The target is a Cyanovirin-N domain-containing protein from Aspergillaceae.

Target sequence: MAGDWQLSSKDAYIEPRGGHTILKALCRNERGQWVHSELDLDDHIGDEHSAQGLTWQKRGFTKNAHDIRFGFEGAGDDQPVLRATVYGNSQANINTREHIRNINGHLEFDLAPL

Starting minibinder: QESNEALIRTLARNSFIRLQWLYGRDEAAIREDRRESYRNFRAVGYFKGMSEAEYVDFFMRQARLLWAA

Here is the predicted structure of the unmutated complex.
């Protein structure tokens, strides 16, 4: 079961900040208002060599990555995928819906939703 | 102005399918959604030097290109 933050959010993008990758969006709160929210992805995603890619419950993926990009993918352009080149030339991706939830207008890491 | 436009292209790329699901081809409804988007971004300091009308018009031009593809 995924966190599915994208289902209640809009205007999503990533932005660099001090060597970290920050996910930003307008997220719907419990009152139906759109609130700016952000989540530091480097607090929750690392580059795990043994898994050959981006990994939840790790930290600091940005320092070993370049060509970091975020977009909506899949047949319906509905999967909020983070992609990067890691370890110099390895292509990696992670679907941010898996562990990011919108809680009352705040993007939050949520270990449970898988 | 160019960084504003680059961000709007990104937002349109990430939003155009969902806007179509929410509103169909109701351009007036989509434009109103985009006015709210502008106001939210302005409240946190984005898009200085770009009016609400300029933001919405540029966004809609990008979205139409994406819908046509």

All structures and changes in binding described here are computed predictions, with nothing measured in the lab.

## Round 1: E36Q

The binder's E36, in helix 2, forms a salt bridge with the target's K10. Is E36Q a predicted gain, a loss or a wash?

Result: A large loss, so the starting design stays. The variant cannot be placed reliably on the target. Glutamine keeps the length of glutamate but drops its charge, which suggests that this particular design depends on the attraction to K10.

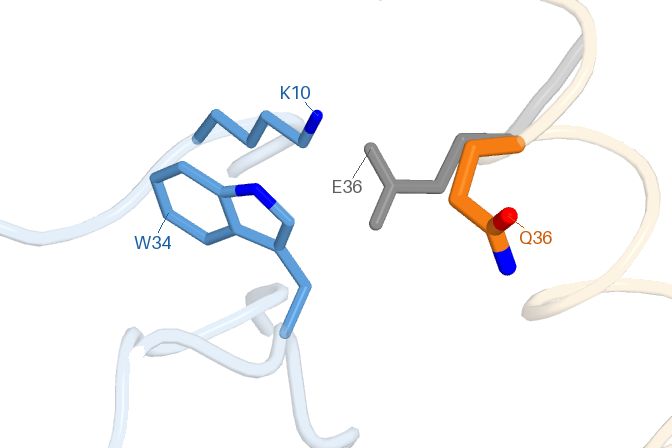
E36Q laid onto the earlier pose, with the old side chain gray, the new one orange and target K10 and W34 blue. The close-ups each come from a single predicted structure, whose polar contacts are dashed; the text counts only contacts that most of the models share.

## Round 2: F41S

F41, in binder helix 2, rests against target D11, Y13 and H36. Compared with the best design so far, does F41S improve predicted binding?

Result: No, it declines sharply, and the edit is dropped. No dependable arrangement of the complex emerges. A small, polar serine probably leaves a hollow where the ring bridges these residues.

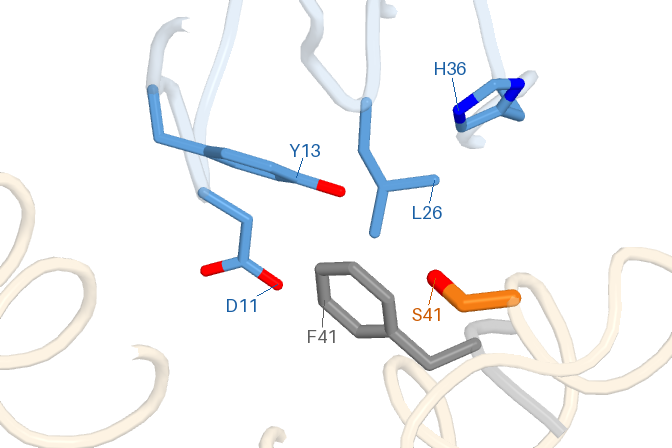
F41S beside target D11, Y13, L26 and H36.

## Round 3: D33Q

The binder's D33, also in helix 2, makes another salt bridge to target K10. Does D33Q weaken or strengthen modelled binding?

Result: It weakens it greatly, and D33 stays. The binder's position becomes uncertain. Glutamine is both neutral and longer, so lost charge, poorer fit or both could be responsible.

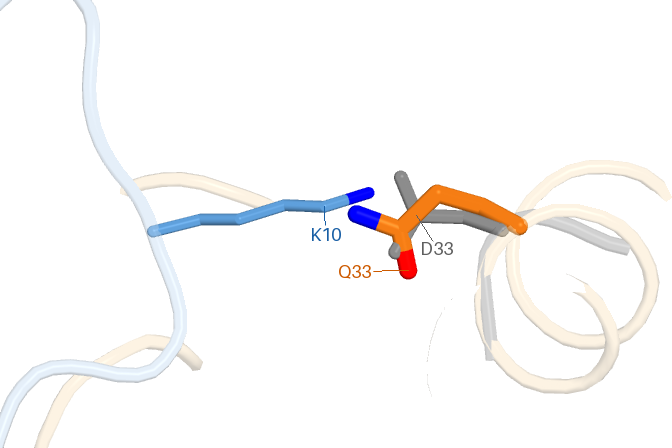
D33Q laid onto the earlier pose, with target K10.

## Round 4: V44L

V44, in binder helix 2, lies against target H36. Is V44L expected to make this a weaker binder?

Result: No, just about equivalent, and the edit is not kept. Leucine still meets H36, while binder Y46 loses its hydrogen bond to target E15. The position seems to accept a larger aliphatic group without profiting from it.

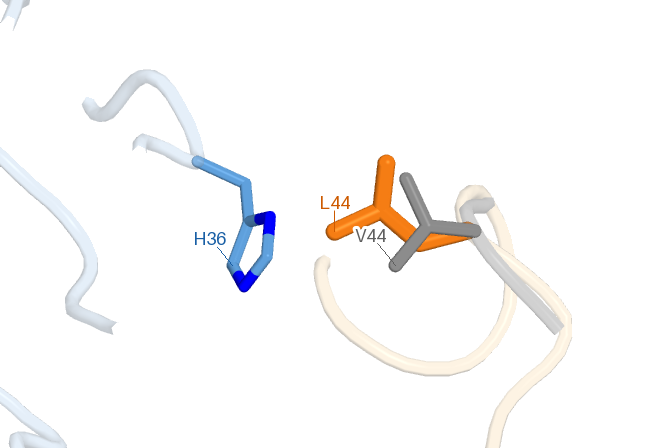
V44L next to target H36.

## Round 5: W21R

W21, in binder helix 1, has no consistent contact with the target. Does W21R come out as a computed gain, loss or wash?

Result: A gain, and this becomes the best design so far. R21 has no consistent contact either, and binder R18 loses its hydrogen bonds to the backbone of target Q6, L7 and S9. The contacts do not explain the improvement.

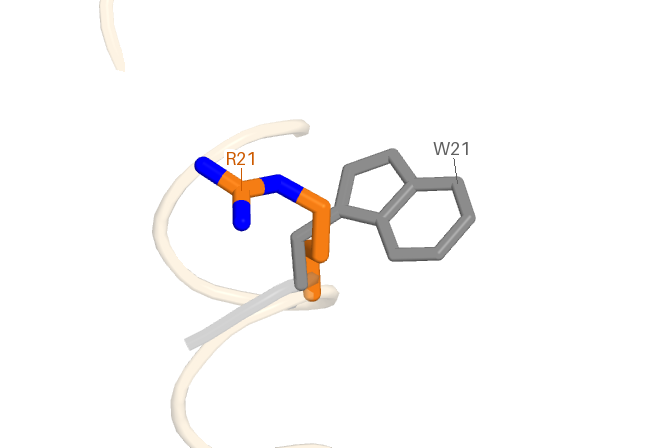
W21R, with no target residue close enough to be drawn.

## Round 6: R34Y

R34, in binder helix 2, forms a salt bridge with target D11 and sits near the like charge of target K10. Does adding R34Y to the W21R design improve predicted binding?

Result: No, it falls steeply, and R34 stays. The variant has no reliable placement. One possibility is that tyrosine's large, rigid ring fits poorly beside this charged target loop.

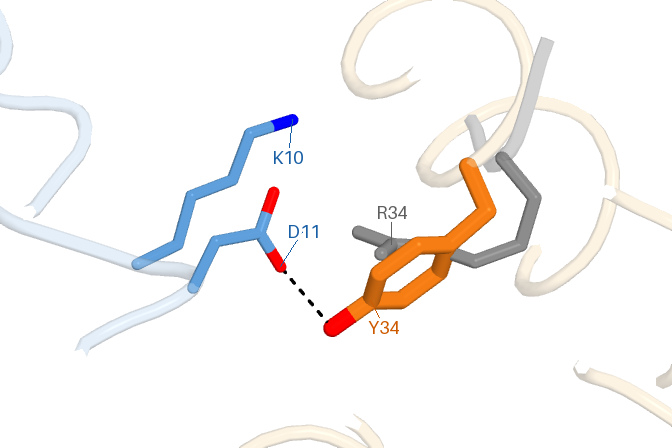
R34Y near target K10 and D11.

## Round 7: E36W

E36W puts a large aromatic ring in place of the binder glutamate that pairs with target K10. Does it weaken or strengthen predicted binding?

Result: It weakens it severely and is discarded. As in round 1, the modelled complex is too uncertain to interpret. Both edits remove a negative charge that the design seems to need at this stage, and tryptophan may add crowding.

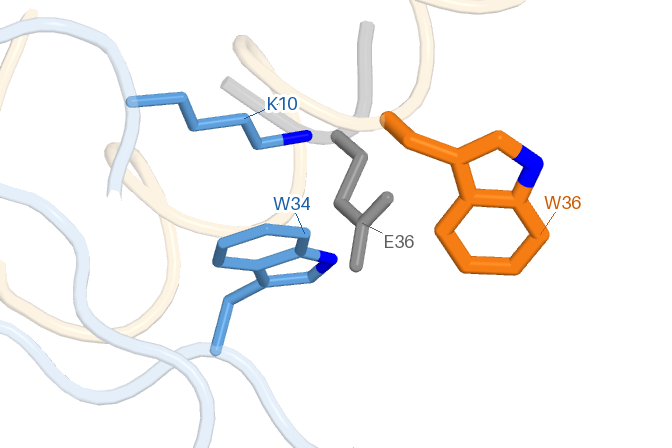
E36W with target K10 and W34.

## Round 8: N14K

N14, in binder helix 1, hydrogen bonds to the backbone of target A12 and leans on target F72. Does N14K make a weaker binder in the prediction?

Result: Yes, a far weaker one, so N14 remains. No trustworthy set of new contacts emerges. A long, charged lysine probably cannot reproduce the short amide's bond to the backbone.

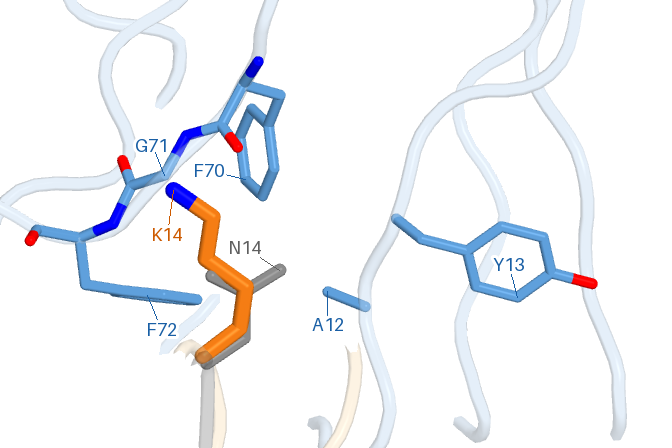
N14K laid onto the earlier pose, among target A12, Y13, F70, G71 and F72.

## Round 9: Y46F

Y46, in a binder loop, hydrogen bonds to target Y13, E15 and K24. Y46F removes only its hydroxyl: a predicted gain, loss or wash?

Result: A loss, and tyrosine stays. F46 rests against target H36 but makes none of those bonds. The hydroxyl evidently offers these polar strand residues something that a bare ring cannot.

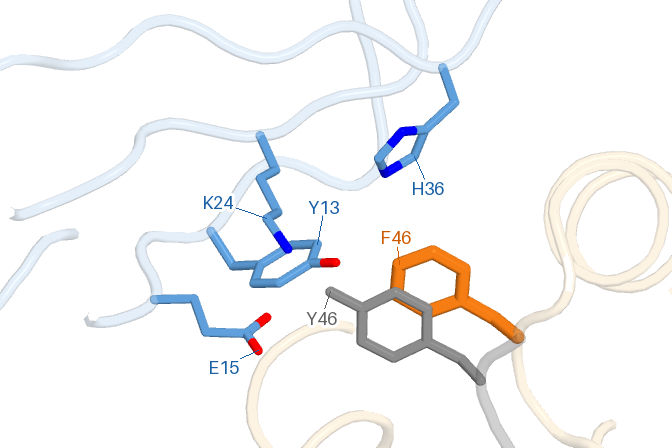
Y46F with target Y13, E15, K24 and H36.

## Round 10: L7F

L7, in binder helix 1, sits against target Y13. Does L7F improve modelled binding over the best design so far?

Result: No, it drops a long way, and the edit is set aside. F7 still meets Y13, and binder R18 regains a bond to the backbone of target S9. However, binder L11 loses contact with Y13, and binder Y46 loses its bond to target K24. The bulkier ring may push neighbouring contacts out of place.

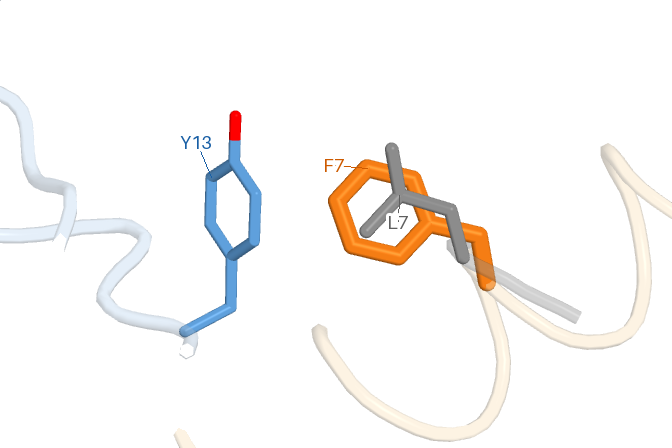
L7F beside target Y13.

## Round 11: I17G

I17, in binder helix 1, presses against D77 in a target loop. Does I17G, which removes the side chain, weaken or strengthen predicted binding?

Result: It strengthens it greatly and is carried forward with W21R. G17 only grazes target G76 and D77. Binder N40 gains a backbone hydrogen bond to target H36, while binder L11 loses target Y13. Around target K10, the binder's D33 loses its salt bridge, R34 moves away and R18 draws near. Removing a hydrophobic branch beside an acidic loop may let the binder settle better, though so many shifts leave the cause uncertain.

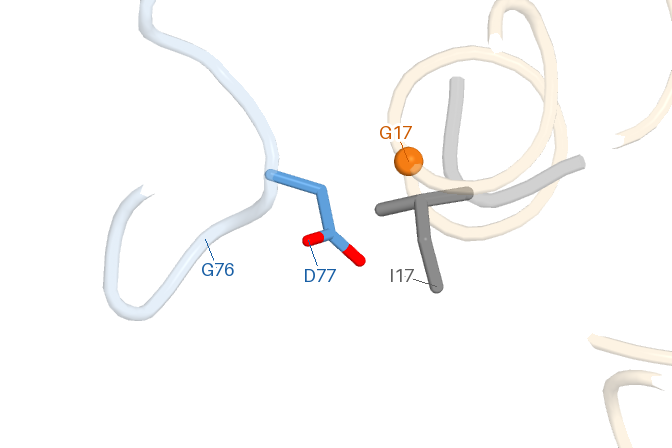
I17G near target G76 and D77.

## Round 12: E36Q

In the design carrying W21R and I17G, binder E36 only brushes target K10 and W34. Is E36Q expected to make this version a weaker binder?

Result: No, just an equivalent one, and E36 stays. Q36 has no lasting target contact, and binder L11 regains target Y13. The edit that costs so much in round 1 is tolerated here, plausibly because this design no longer leans on that salt bridge.

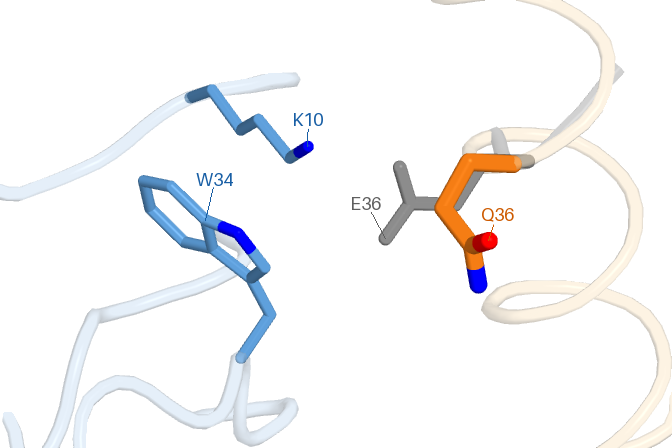
E36Q beside target K10 and W34.

## Round 13: L7V

L7V shortens the binder leucine that lies against target Y13. Is that a computed gain, loss or wash?

Result: A wash, so L7 remains. V7 still reaches Y13. Binder L11 gains contact with that ring as binder Y46 loses it, and binder S15 gains a hydrogen bond to target D11 as binder N40 loses its bond to target H36. These exchanges may cancel out. Set beside L7F, this suggests that the position tolerates shrinking better than added bulk.

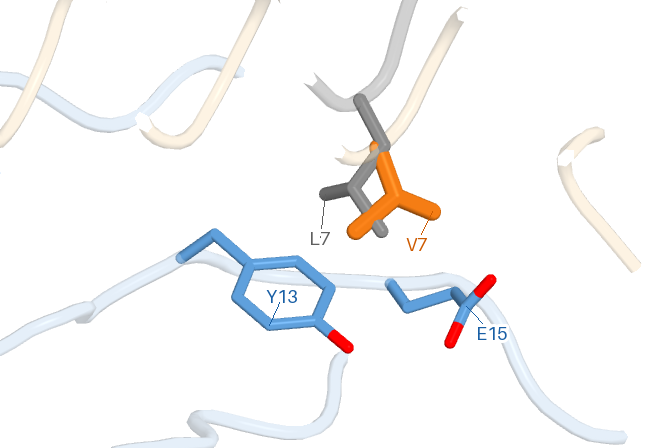
L7V with target Y13 and E15.

## Round 14: N14L

Binder N14 now touches target F70 and F72 while bonding to the backbone of target A12. Compared with the best design so far, does N14L improve predicted binding?

Result: No, it declines heavily, and the edit is dropped. Leucine contacts target Y13, F70, G71 and F72, but its side chain cannot hydrogen bond. Binder N40 and F41 also lose contacts with target H36. The broader packing apparently cannot replace the bond to A12.

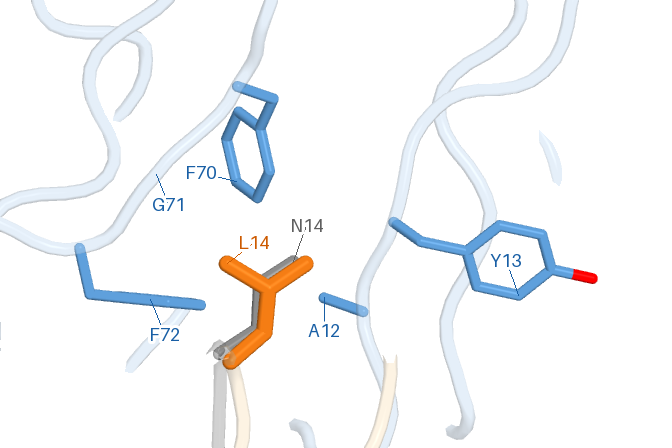
N14L among target A12, Y13, F70, G71 and F72.

## Round 15: N14V

N14V replaces the same binder amide, bonded to target A12, with a smaller hydrophobic group. Does it weaken or strengthen modelled binding?

Result: It weakens it greatly, and N14 stays. Valine makes only glancing contact with target A12, F70 and F72. Lysine, leucine and valine differ in size and charge, so their shared outcome points to the missing amide and its hydrogen bond.

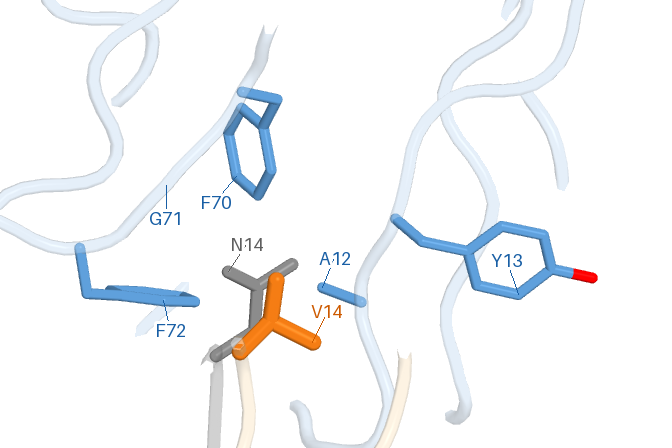
N14V with target A12, Y13, F70, G71 and F72.

## Round 16: L11A

L11, in binder helix 1, currently rests on target D11. Is the L11A version predicted to be a weaker binder?

Result: Yes, much weaker, so leucine is retained. A11 keeps no regular contact with the target. Its methyl group is probably too short to fill the space against D11.

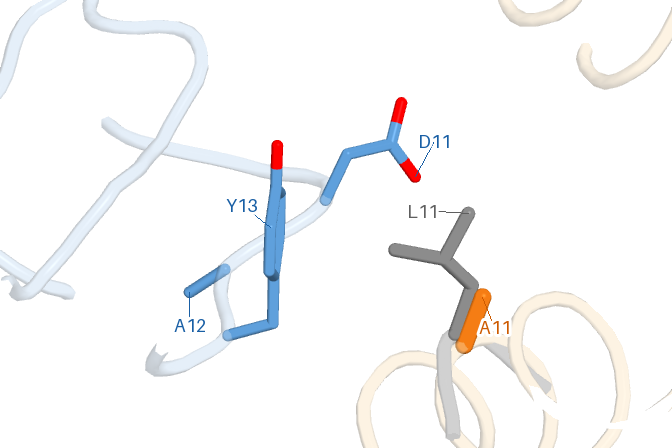
L11A near target D11, A12 and Y13.

## Round 17: N40V

N40, in binder helix 2, touches target L26 and bonds through its backbone to target H36. Is N40V a predicted gain, loss or wash?

Result: A gain, and it joins W21R and I17G. V40 nestles against target L26 and W34. Elsewhere, binder L11 regains target Y13, binder S15 bonds to target D11, and binder D33 recovers its salt bridge with target K10. Valine likely suits the nonpolar patch better than an amide does.

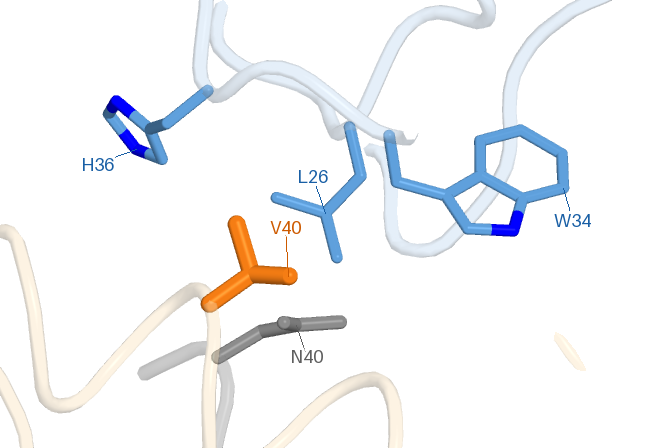
N40V with target L26, W34 and H36.

## Round 18: R34H

Binder R34 still pairs with target D11, close to the positive charge of target K10. Does R34H improve predicted binding over the best design so far?

Result: No, it is on a par, and R34 stays. H34 scarcely reaches D11. Binder D33 gains a backbone hydrogen bond to K10, while binder S15 loses its bond to D11 and binder E36 its salt bridge to K10. Arginine's salt bridge seems dispensable here, so the R34Y loss may reflect tyrosine's size or the earlier design it is tested in.

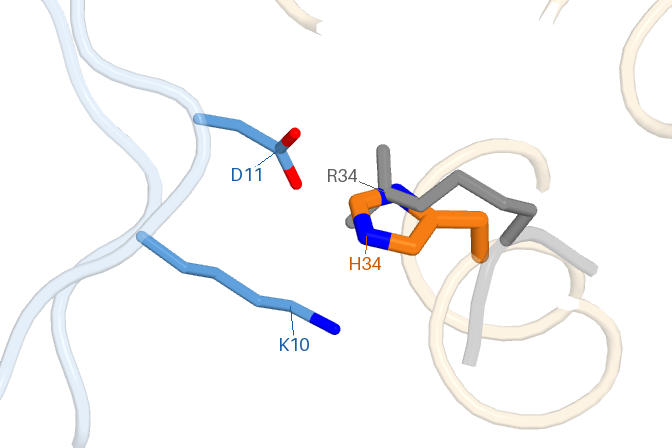
R34H beside target K10 and D11.

## The best design and what the target favors

The best design overall carries W21R, I17G and N40V. Its predicted binding ranks far above that of the start, and its interface is modelled with confidence.

Final sequence: QESNEALIRTLARNSFGRLQRLYGRDEAAIREDRRESYRVFRAVGYFKGMSEAEYVDFFMRQARLLWAA

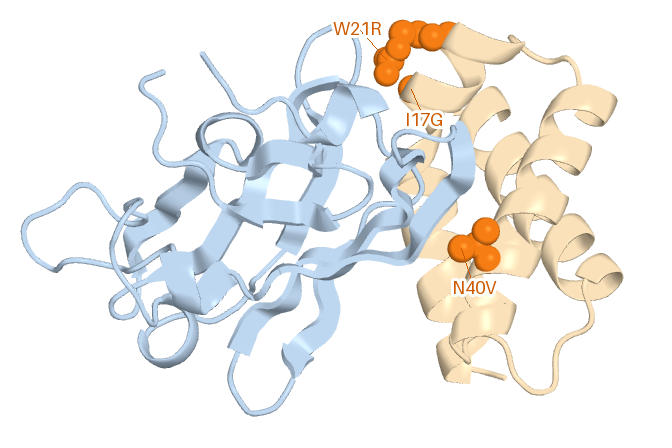
The whole final complex, with the target pale blue, the binder pale orange and the side chains that differ from the start as orange spheres.

On binder helix 1, the predictions favor asparagine at 14 to bond with the backbone of target A12, leucine at 11 against target D11 and Y13, and leucine or valine at 7. Glycine is preferred to isoleucine at 17, facing target D77. Arginine is preferred to tryptophan at 21, and in the final model it bonds to the backbone of target G76.

On helix 2 and the following loop, they favor valine at 40 against target L26 and W34, phenylalanine at 41 across target D11, Y13, L26 and H36, and valine or leucine at 44. Tyrosine at 46 supplies a hydroxyl for target Y13, E15 and K24. Acidic residues at 33 and 36 complement target K10, although the need for E36 depends on the rest of the design.

The predictions argue against large aromatic rings at binder positions 7, 34 and 36, small residues at 11 and 41, and the loss of either the amide at 14 or the hydroxyl at 46.